The target, a Suppressor of forked domain-containing protein from flowering plants: MRSVQHISSAPGFLAMYERTRQYTLADELLDRMTKRFKTSCNIWLRCIQLALKQSKDLEYIKSIVKCALLSIPQSKRIKFLSQTAILEFKRGVPEEGRSRFELILRESPKRTDLWSVYLDQVIKHL

The starting binder, a 113-residue nanobody: QVQLVESGGGLVQPGRSLRLSCAASGYTYRIFIMAWYRQAPGKQRELVASIVLYDITKYADSVKGRFTISRDNGKNTVYLQMNSLKPEDTAVYYCNVNDTSYWGQGTQVTVSS

Structure prediction before any mutation:
Amino acid sequence: MRSVQHISSAPGFLAMYERTRQYTLADELLDRMTKRFKTSCNIWLRCIQLALKQSKDLEYIKSIVKCALLSIPQSKRIKFLSQTAILEFKRGVPEEGRSRFELILRESPKRTDLWSVYLDQVIKHL
Amino acid sequence: QVQLVESGGGLVQPGRSLRLSCAASGYTYRIFIMAWYRQAPGKQRELVASIVLYDITKYADSVKGRFTISRDNGKNTVYLQMNSLKPEDTAVYYCNVNDTSYWGQGTQVTVSS
């Protein structure tokens, strides 16, 4: 089976591996992408999405989050954490998503845009 | 079943060196974070050093410049090179992967004159 040799085509192969449920290949590709693009919020979100889709342990998903926060620019941390929480709601772990939003909002309580996203997620996933 | 096996500890005189190693087995997920902790009698376990991916390291202030954390390429093995050992480094040393709740037996390091 051919593997991705040029990282610039990686997003297309990643989507194909996910669509065809070739999760080992998707995980291997994401390993390479996080090493090459470790400051990319979107790449780390794809790691979390794939781990959630495979129902991997919550401790493991927390390790991805911690690694991402140490790798991405500080200016992208709120975006990353809120998008992670949205993924957690979508993939059936709403208590983790709720806990994550509550922490974000404790530190940024005047962000009405984030409050709106949080309430939408809670209502949508009741 | 996840197993963490620490080795390389011993009794040494101040100023000497030790190299600790830890192998993780039975852990099938990718390991992003490997770390060394230590626990002296009557104290809480404390972080000594961590390595994220293969190049982002953090050290406790008390060991900076003396200890070096590293890991093998593509293997689930982490090392701690401990130079210029002091009596206050005496503790049981534990490794950890991905900030999990899994712990091994640890390896004793004793530094005494």
């Amino acid at each position: 089976m051919r593997s991705v040799q040029h990282i610039s085509s990686a997003p297309g192969f990643l989507a194909m591996y996910e669509r065809t449920r070739q999760y080992t290949l998707a995980d291997e590709l994401l390993d390479r992408m996080t090493k090459r693009f470790k400051t990319s919020c979107n790449i780390w979100l794809r790691c979390i999405q794939l781990a959630l889709k495979q129902s991997k342990d919550l401790e493991y998903i927390k390790s991805i989050v911690k690694c991402a926060l140490l790798s991405i620019p500080q200016s992208k941390r709120i975006k990353f954490l809120s998008q992670t929480a949205i993924l957690e709601f979508k993939r059936g772990v709403p208590e983790e998503g709720r806990s994550r939003f509550e922490l974000i909002l404790r530190e940024s309580p005047k962000r009405t845009d984030l409050w709106s996203v949080y309430l939408d997620q809670v209502i949508k996933h009741l | 079943q996840v197993q963490l096996v620490e080795s390389g500890g011993g009794l040494v005189q101040p100023g000497r060196s030790l190299r600790l190693s830890c192998a993780a087995s039975g852990y099938t997920y990718r390991i992003f974070i490997m770390a060394w902790y230590r626990q002296a009698p009557g104290k809480q376990r404390e972080l000594v050093a961590s390595i994220v991916l293969y190049d982002i390291t953090k050290y406790a202030d008390s060991v900076k410049g003396r200890f070096t954390i590293s890991r093998d390429n593509g293997k689930n093995t982490v090392y701690l090179q401990m130079n210029s050992l002091k009596p206050e480094d005496t503790a049981v040393y534990y490794c950890n992967v991905n900030d999990t709740s899994y712990w091994g037996q640890g390896t004793q390091v004793t530094v005494s004159s």

The site was a mostly helical surface of the target. Its hydrophobic patch, formed by W44, Y60, I64, C67 and L70, was bordered by acidic residues (D27, D31, D57, E59), lysines (K35, K38, K56, K66) and small polar side chains (T34, S63, S71). Residues are numbered sequentially along each chain, not by an antibody scheme.

The nanobody met this surface with all three binding loops. In CDR1, F32 sat on the hydrophobic patch, with Y29, R30 and I33 around it. CDR2 contributed V52 through D55, and CDR3 mainly N98 and D99. In each round, a script edited the best design so far, here called the parent. Every structure and outcome below was computed, with nothing measured in a lab.

Round 1 made T100R in CDR3, and the predicted outcome for binding, relative to the parent, was a loss. The threonine had only grazed the target's E59. Arginine might seem a natural partner for that acid, but the variant could not be placed on the target with confidence, leaving no contacts to explain the result.

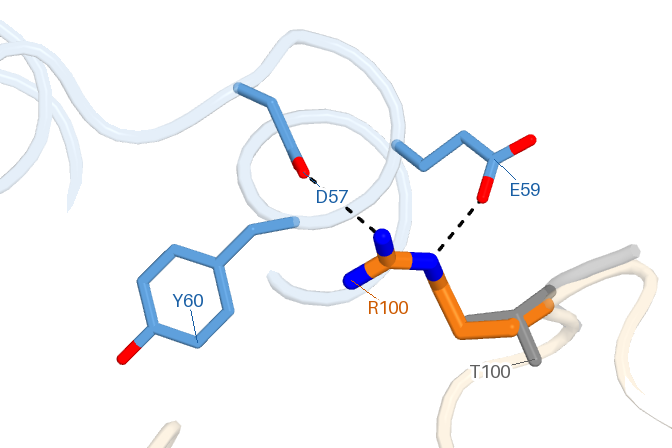
T100R beside target D57, E59 and Y60, with the old side chain in gray, the new one in orange and target residues in blue. Throughout, dashed lines are the polar contacts of just the one model drawn; the text counts only contacts that most of the models share.

Round 2 made V52I in CDR2, and judged against the parent, the variant's modelled hold was far looser. The valine had rested against the target's C67 and L70, whereas the isoleucine version found no reliable binding position. Isoleucine is also hydrophobic and just one carbon larger, which suggests there was little room to spare.

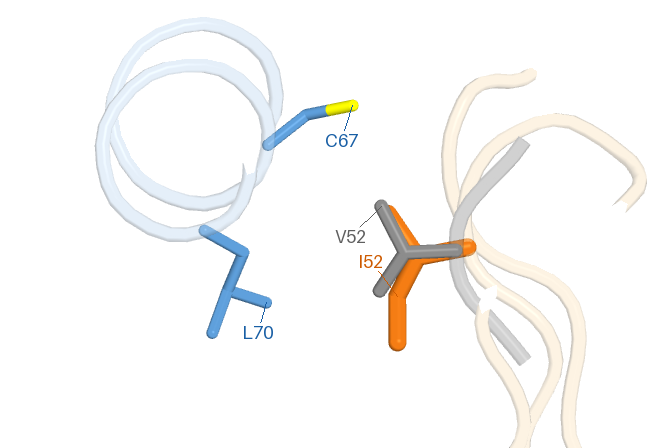
V52I beside target C67 and L70.

Round 3 tried V52M, which greatly worsened predicted binding. Methionine is unbranched and more flexible than isoleucine, yet it too gave no trustworthy complex. With both larger side chains failing, the space beside the target's C67 and L70 probably called for something as compact as valine.

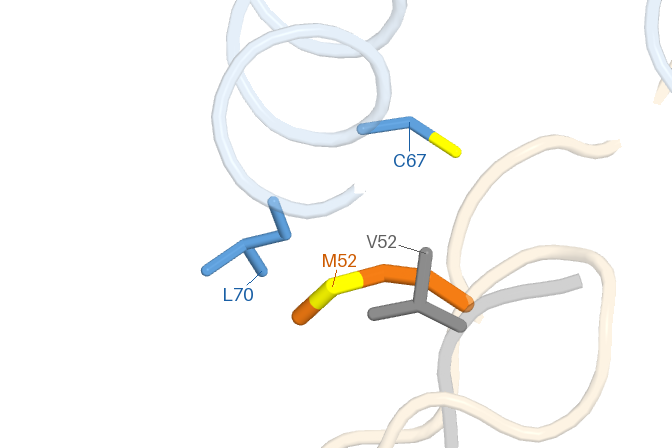
V52M beside target C67 and L70.

Round 4 combined Y29W, R30S and T100A, and with these edits the nanobody was predicted to bind far worse than the parent. Its Y29 had lain against target K56, D57 and Y60, hydrogen bonding to both the side chain and backbone of D57. Its R30 had formed a salt bridge with target D31 and a hydrogen bond with T34. Tryptophan lacks tyrosine's hydroxyl, and serine has neither arginine's charge nor its reach. Either loss could have mattered, but the variant's placement was uncertain and no single edit could be blamed.

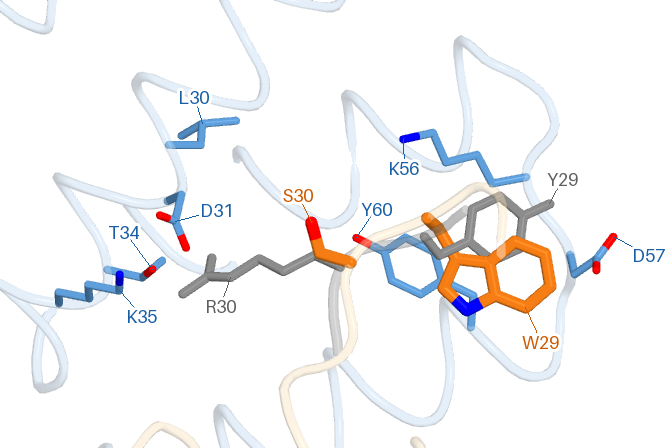
R30S and Y29W, with the variant laid onto the parent's pose, near target D31, T34, K56, D57 and Y60.

Given Y29F, I33V and T100S, the round 5 variant was expected to fall far short of the parent in binding. Each edit trimmed very little: the hydroxyl from Y29 near target D57, a carbon from I33 against target K66, and a methyl from T100. Even so, no convincing complex emerged. Chemically conservative edits can still be costly at an interface.

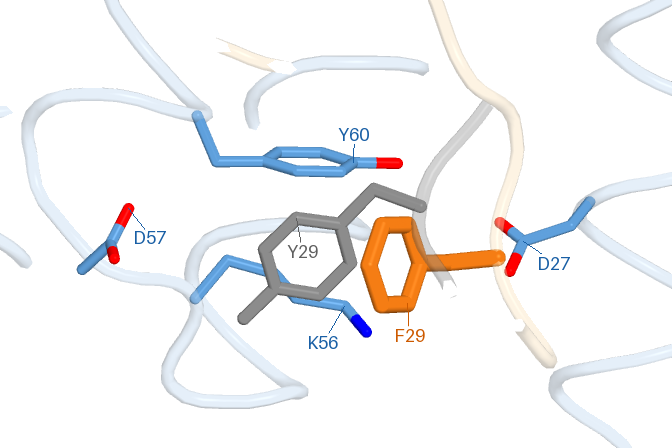
Y29F among target D27, K56, D57 and Y60.

Round 6 made D99S in CDR3, and versus the parent this was predicted to be much the weaker binder. The aspartate had leaned on the target's K66 and formed a salt bridge with it. With a neutral serine, the nanobody had no well-defined position on the target. Since this edit came alone, it was good evidence that the charge pair mattered.

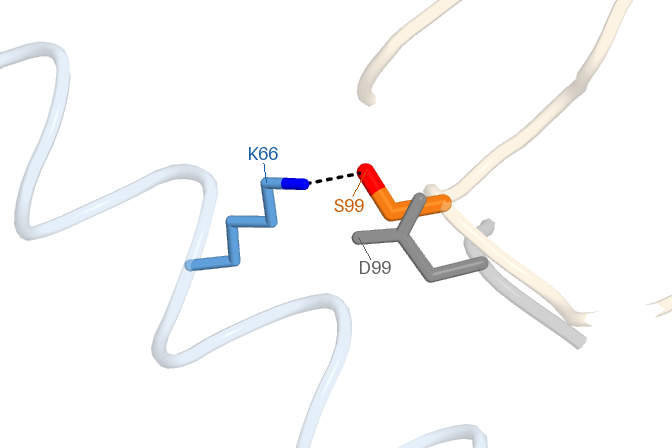
D99S beside target K66.

Round 7 brought F32Y, Y54T and T100R, and the computed outcome for binding was a large gain over the parent. The binder's Y32 kept the old ring's contacts with target W44, Y60, I64 and C67, and added S63. In CDR2, Y54 had rested on target K35, while the smaller T54 fitted against K38, W44 and S71 and hydrogen bonded to that serine. R100 lay along target E59 and formed a salt bridge with D57.

The gain came even though the binder's Y29 lost its packing and backbone hydrogen bond with target D57, V52 left target L70, and the binder's R71 approached the like-charged target K35. T100R had hurt on its own, so either its effect depended on the accompanying edits or they outweighed it. All three were carried forward in the new parent.

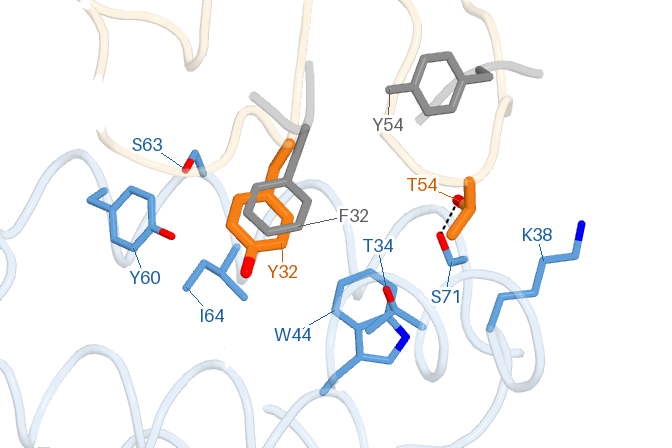
F32Y and Y54T among target K38, W44, Y60, S63, I64 and S71.

Round 8 made Y29F, R30Q and Y32H, all in CDR1, and next to the new parent the predicted grip was far looser. In that parent, Y29 touched target K56 and Y60, R30 touched target D31, and Y32 covered the hydrophobic patch. The variant could not be reliably positioned. Removing a positive charge beside an acid and putting a smaller, more polar ring on the patch were both plausible causes.

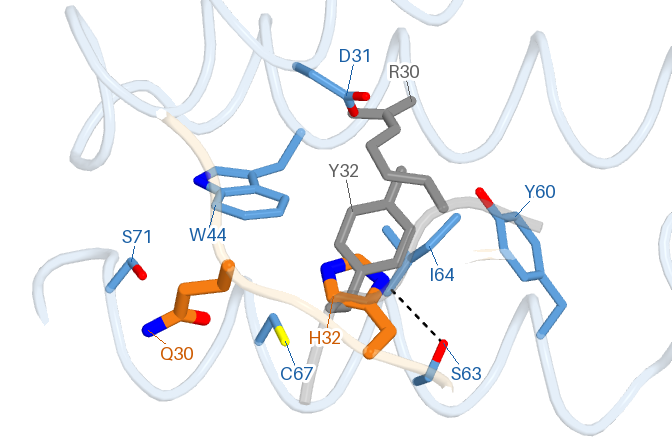
Y32H and R30Q near target D31, W44, Y60, I64 and C67.

Round 9 tested Y32F alone, which improved predicted binding. Phenylalanine touched the same target residues as tyrosine (W44, Y60, S63, I64 and C67), so the contacts did not explain the difference, although a largely nonpolar patch may have little use for a hydroxyl. The result also suggested that F32Y had not driven the gain in round 7. This variant became the parent.

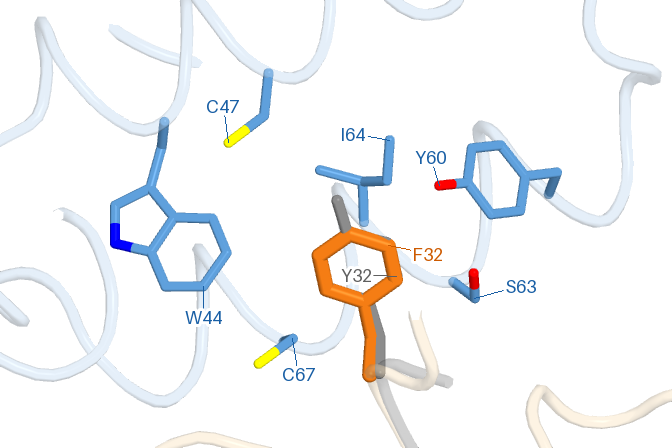
Y32F against target W44, Y60, S63, I64 and C67.

Round 10 made F32Y, I33L, L53R and K58N, and with these in place the nanobody was predicted to bind better than the parent. The clearest change was in CDR2, where L53 had touched only target K35. R53 kept that contact, despite the like charge, and reached target D31 to form a salt bridge. Y32 retained the ring's partners, L33 sat on target S63 and K66 as isoleucine had, and position 58 made no lasting contact before or after.

Nearby, the binder's Y29 regained its packing on target D57. R30 exchanged packing on target D27 for a salt bridge with it and lost a hydrogen bond to T34. Better pairing with the target's acids was a reasonable explanation, though no edit was isolated. All four went into the new parent.

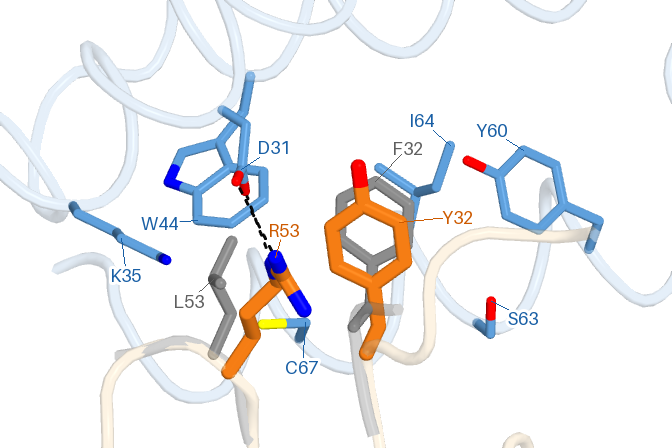
F32Y and L53R near target D31, K35, W44, Y60 and C67.

Given Y29R, L33I and I56L, the round 11 variant was expected to bind less well than the parent. Y29 had hydrogen bonded to target D57 and rested on D57 and Y60. Arginine kept the Y60 contact but settled beside the target's K56 instead of pairing with the acid, a likely source of repulsion. I33 kept target K66 but lost S63. In CDR2, I56 had only brushed target L70 and S71, whereas L56 pressed on S71. The binder's T54 lost its own packing there and gained a backbone hydrogen bond with target K38.

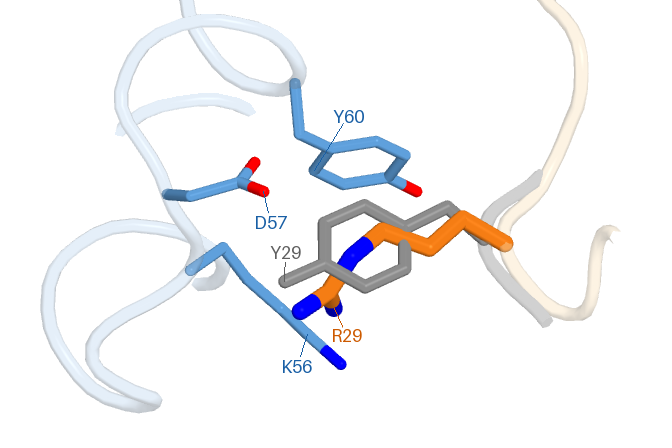
Y29R beside target K56, D57 and Y60.

Round 12 combined Y29P, Y32H and R53Q, and versus the parent this was modelled as a far weaker binder. P29 kept target Y60 but gave up D57. H32 hydrogen bonded to target S63 yet no longer reached W44 or C67. Q53 touched those two residues and hydrogen bonded to target T34, at the price of the salt bridge to D31. The binder's R30 also lost its bridge to target D27, while R100 gained one to E59. The new polar contacts apparently did not make up for what was lost.

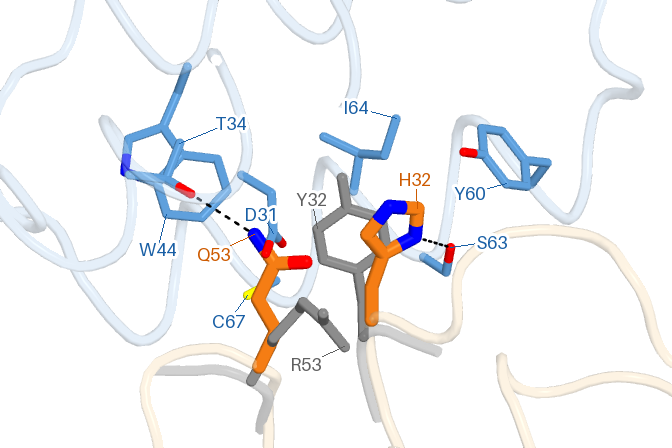
Y32H and R53Q among target D31, T34, W44, S63 and C67.

Round 13 made R53Y, D99G and R100F, and the predicted result for binding was a large loss relative to the parent. Each edit removed a salt bridge, with target D31, K66 and D57 respectively. Y53 hydrogen bonded to target T34 and lay against K35, W44 and C67, F100 rested on target E59 and Y60, and G99 had no consistent partner. Extra aromatic packing seemed a poor trade for complementary charges.

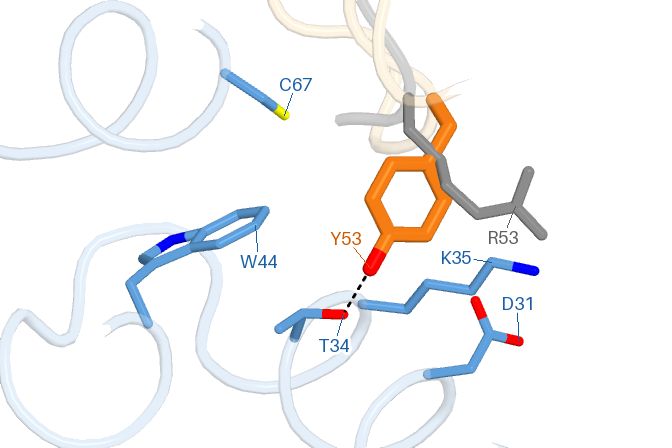
R53Y near target D31, T34, K35, W44 and C67.

Round 14 made R30N, Y32I and T54Y, and judged against the parent the computed hold was much looser. No dependable complex was found, so only the old contacts offered clues. Asparagine could not reproduce R30's salt bridges with target D27 and D31, and isoleucine removed the flat ring from the hydrophobic patch. Tyrosine, though present at 54 in the starting design, was probably too large for threonine's niche by target K38, W44 and S71.

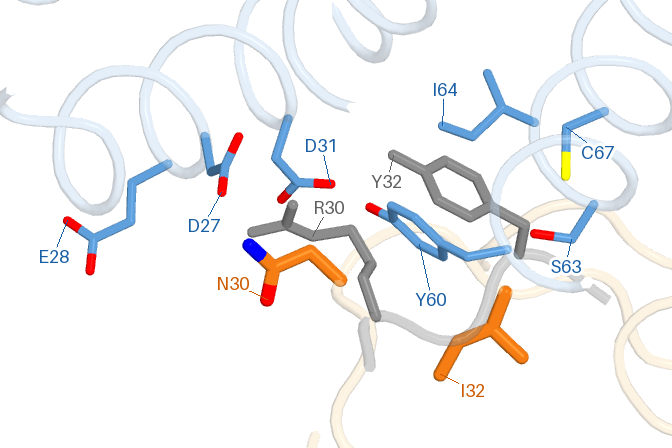
Y32I and R30N near target D27, D31, Y60, I64 and C67.

Round 15 tried Y32V, L33I and T54Y, which together sharply worsened predicted binding and left the nanobody's placement unresolved. Valine offered far less surface than tyrosine to target W44, Y60, I64 and C67, and threonine's hydrogen bond to target S71 was given up again. Because the starting design had accommodated both I33 and Y54, the missing ring at 32 was a natural suspect, though it was not tested alone.

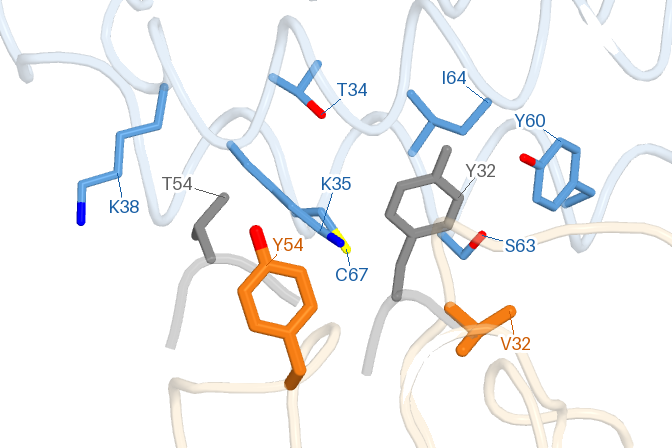
Y32V and T54Y near target K35, K38, Y60, I64 and C67.

Round 16 made Y32F, R53L and D99S, and the resulting nanobody was predicted to bind far worse than the parent. It had no credible bound arrangement. F32 and L53 had coexisted in an earlier parent, while D99S had already been damaging alone. That pointed toward the lost salt bridge with target K66, perhaps compounded by losing R53's bridge with target D31.

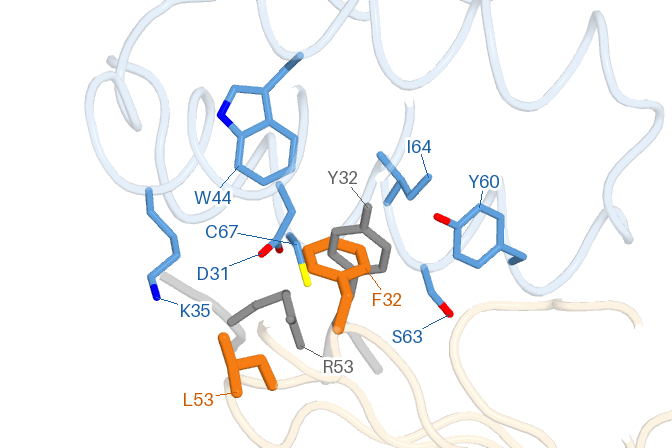
Y32F and R53L near target D31, K35, W44, Y60 and C67.

The best design overall came from round 10. It carried F32Y, I33L, L53R, Y54T, K58N and T100R, had a confidently modelled interface, and was predicted to bind far better than the starting nanobody.

Its sequence: QVQLVESGGGLVQPGRSLRLSCAASGYTYRIYLMAWYRQAPGKQRELVASIVRTDITNYADSVKGRFTISRDNGKNTVYLQMNSLKPEDTAVYYCNVNDRSYWGQGTQVTVSS

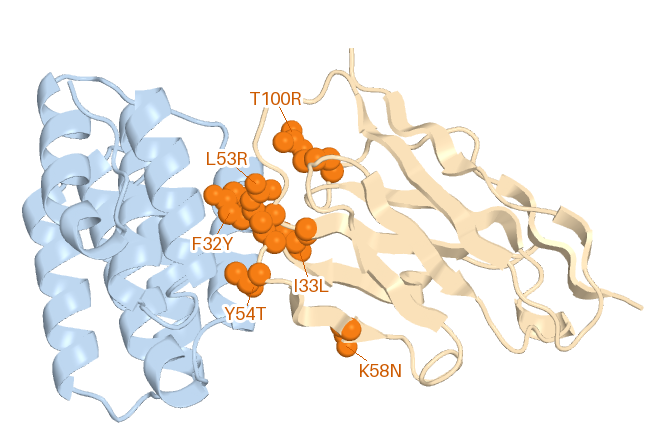
The whole final complex, with the target in pale blue, the binder in pale orange and side chains that differ from the start as orange spheres.

Against this target, the predictions favored an aromatic center surrounded by matched charges. Binder position 32 did best with phenylalanine or tyrosine over target W44, Y60, I64 and C67, and phenylalanine won the only direct comparison. Single edits also supported a compact valine at 52, beside target C67, and an aspartate at 99, paired with target K66.

The remaining preferences came from combined edits and were less certain. They included arginines at binder positions 30 and 53 facing the target's D27 and D31 region, and another at 100 facing D57, although that one failed alone. The best design also had tyrosine at 29 to hydrogen bond with target D57, leucine at 33 against S63 and K66, and a small threonine at 54 to hydrogen bond with S71. The predictions argued against enlarging 52, putting histidine or an aliphatic side chain at 32, placing a positive charge at 29 beside target K56, and trading the surrounding salt bridges for neutral side chains.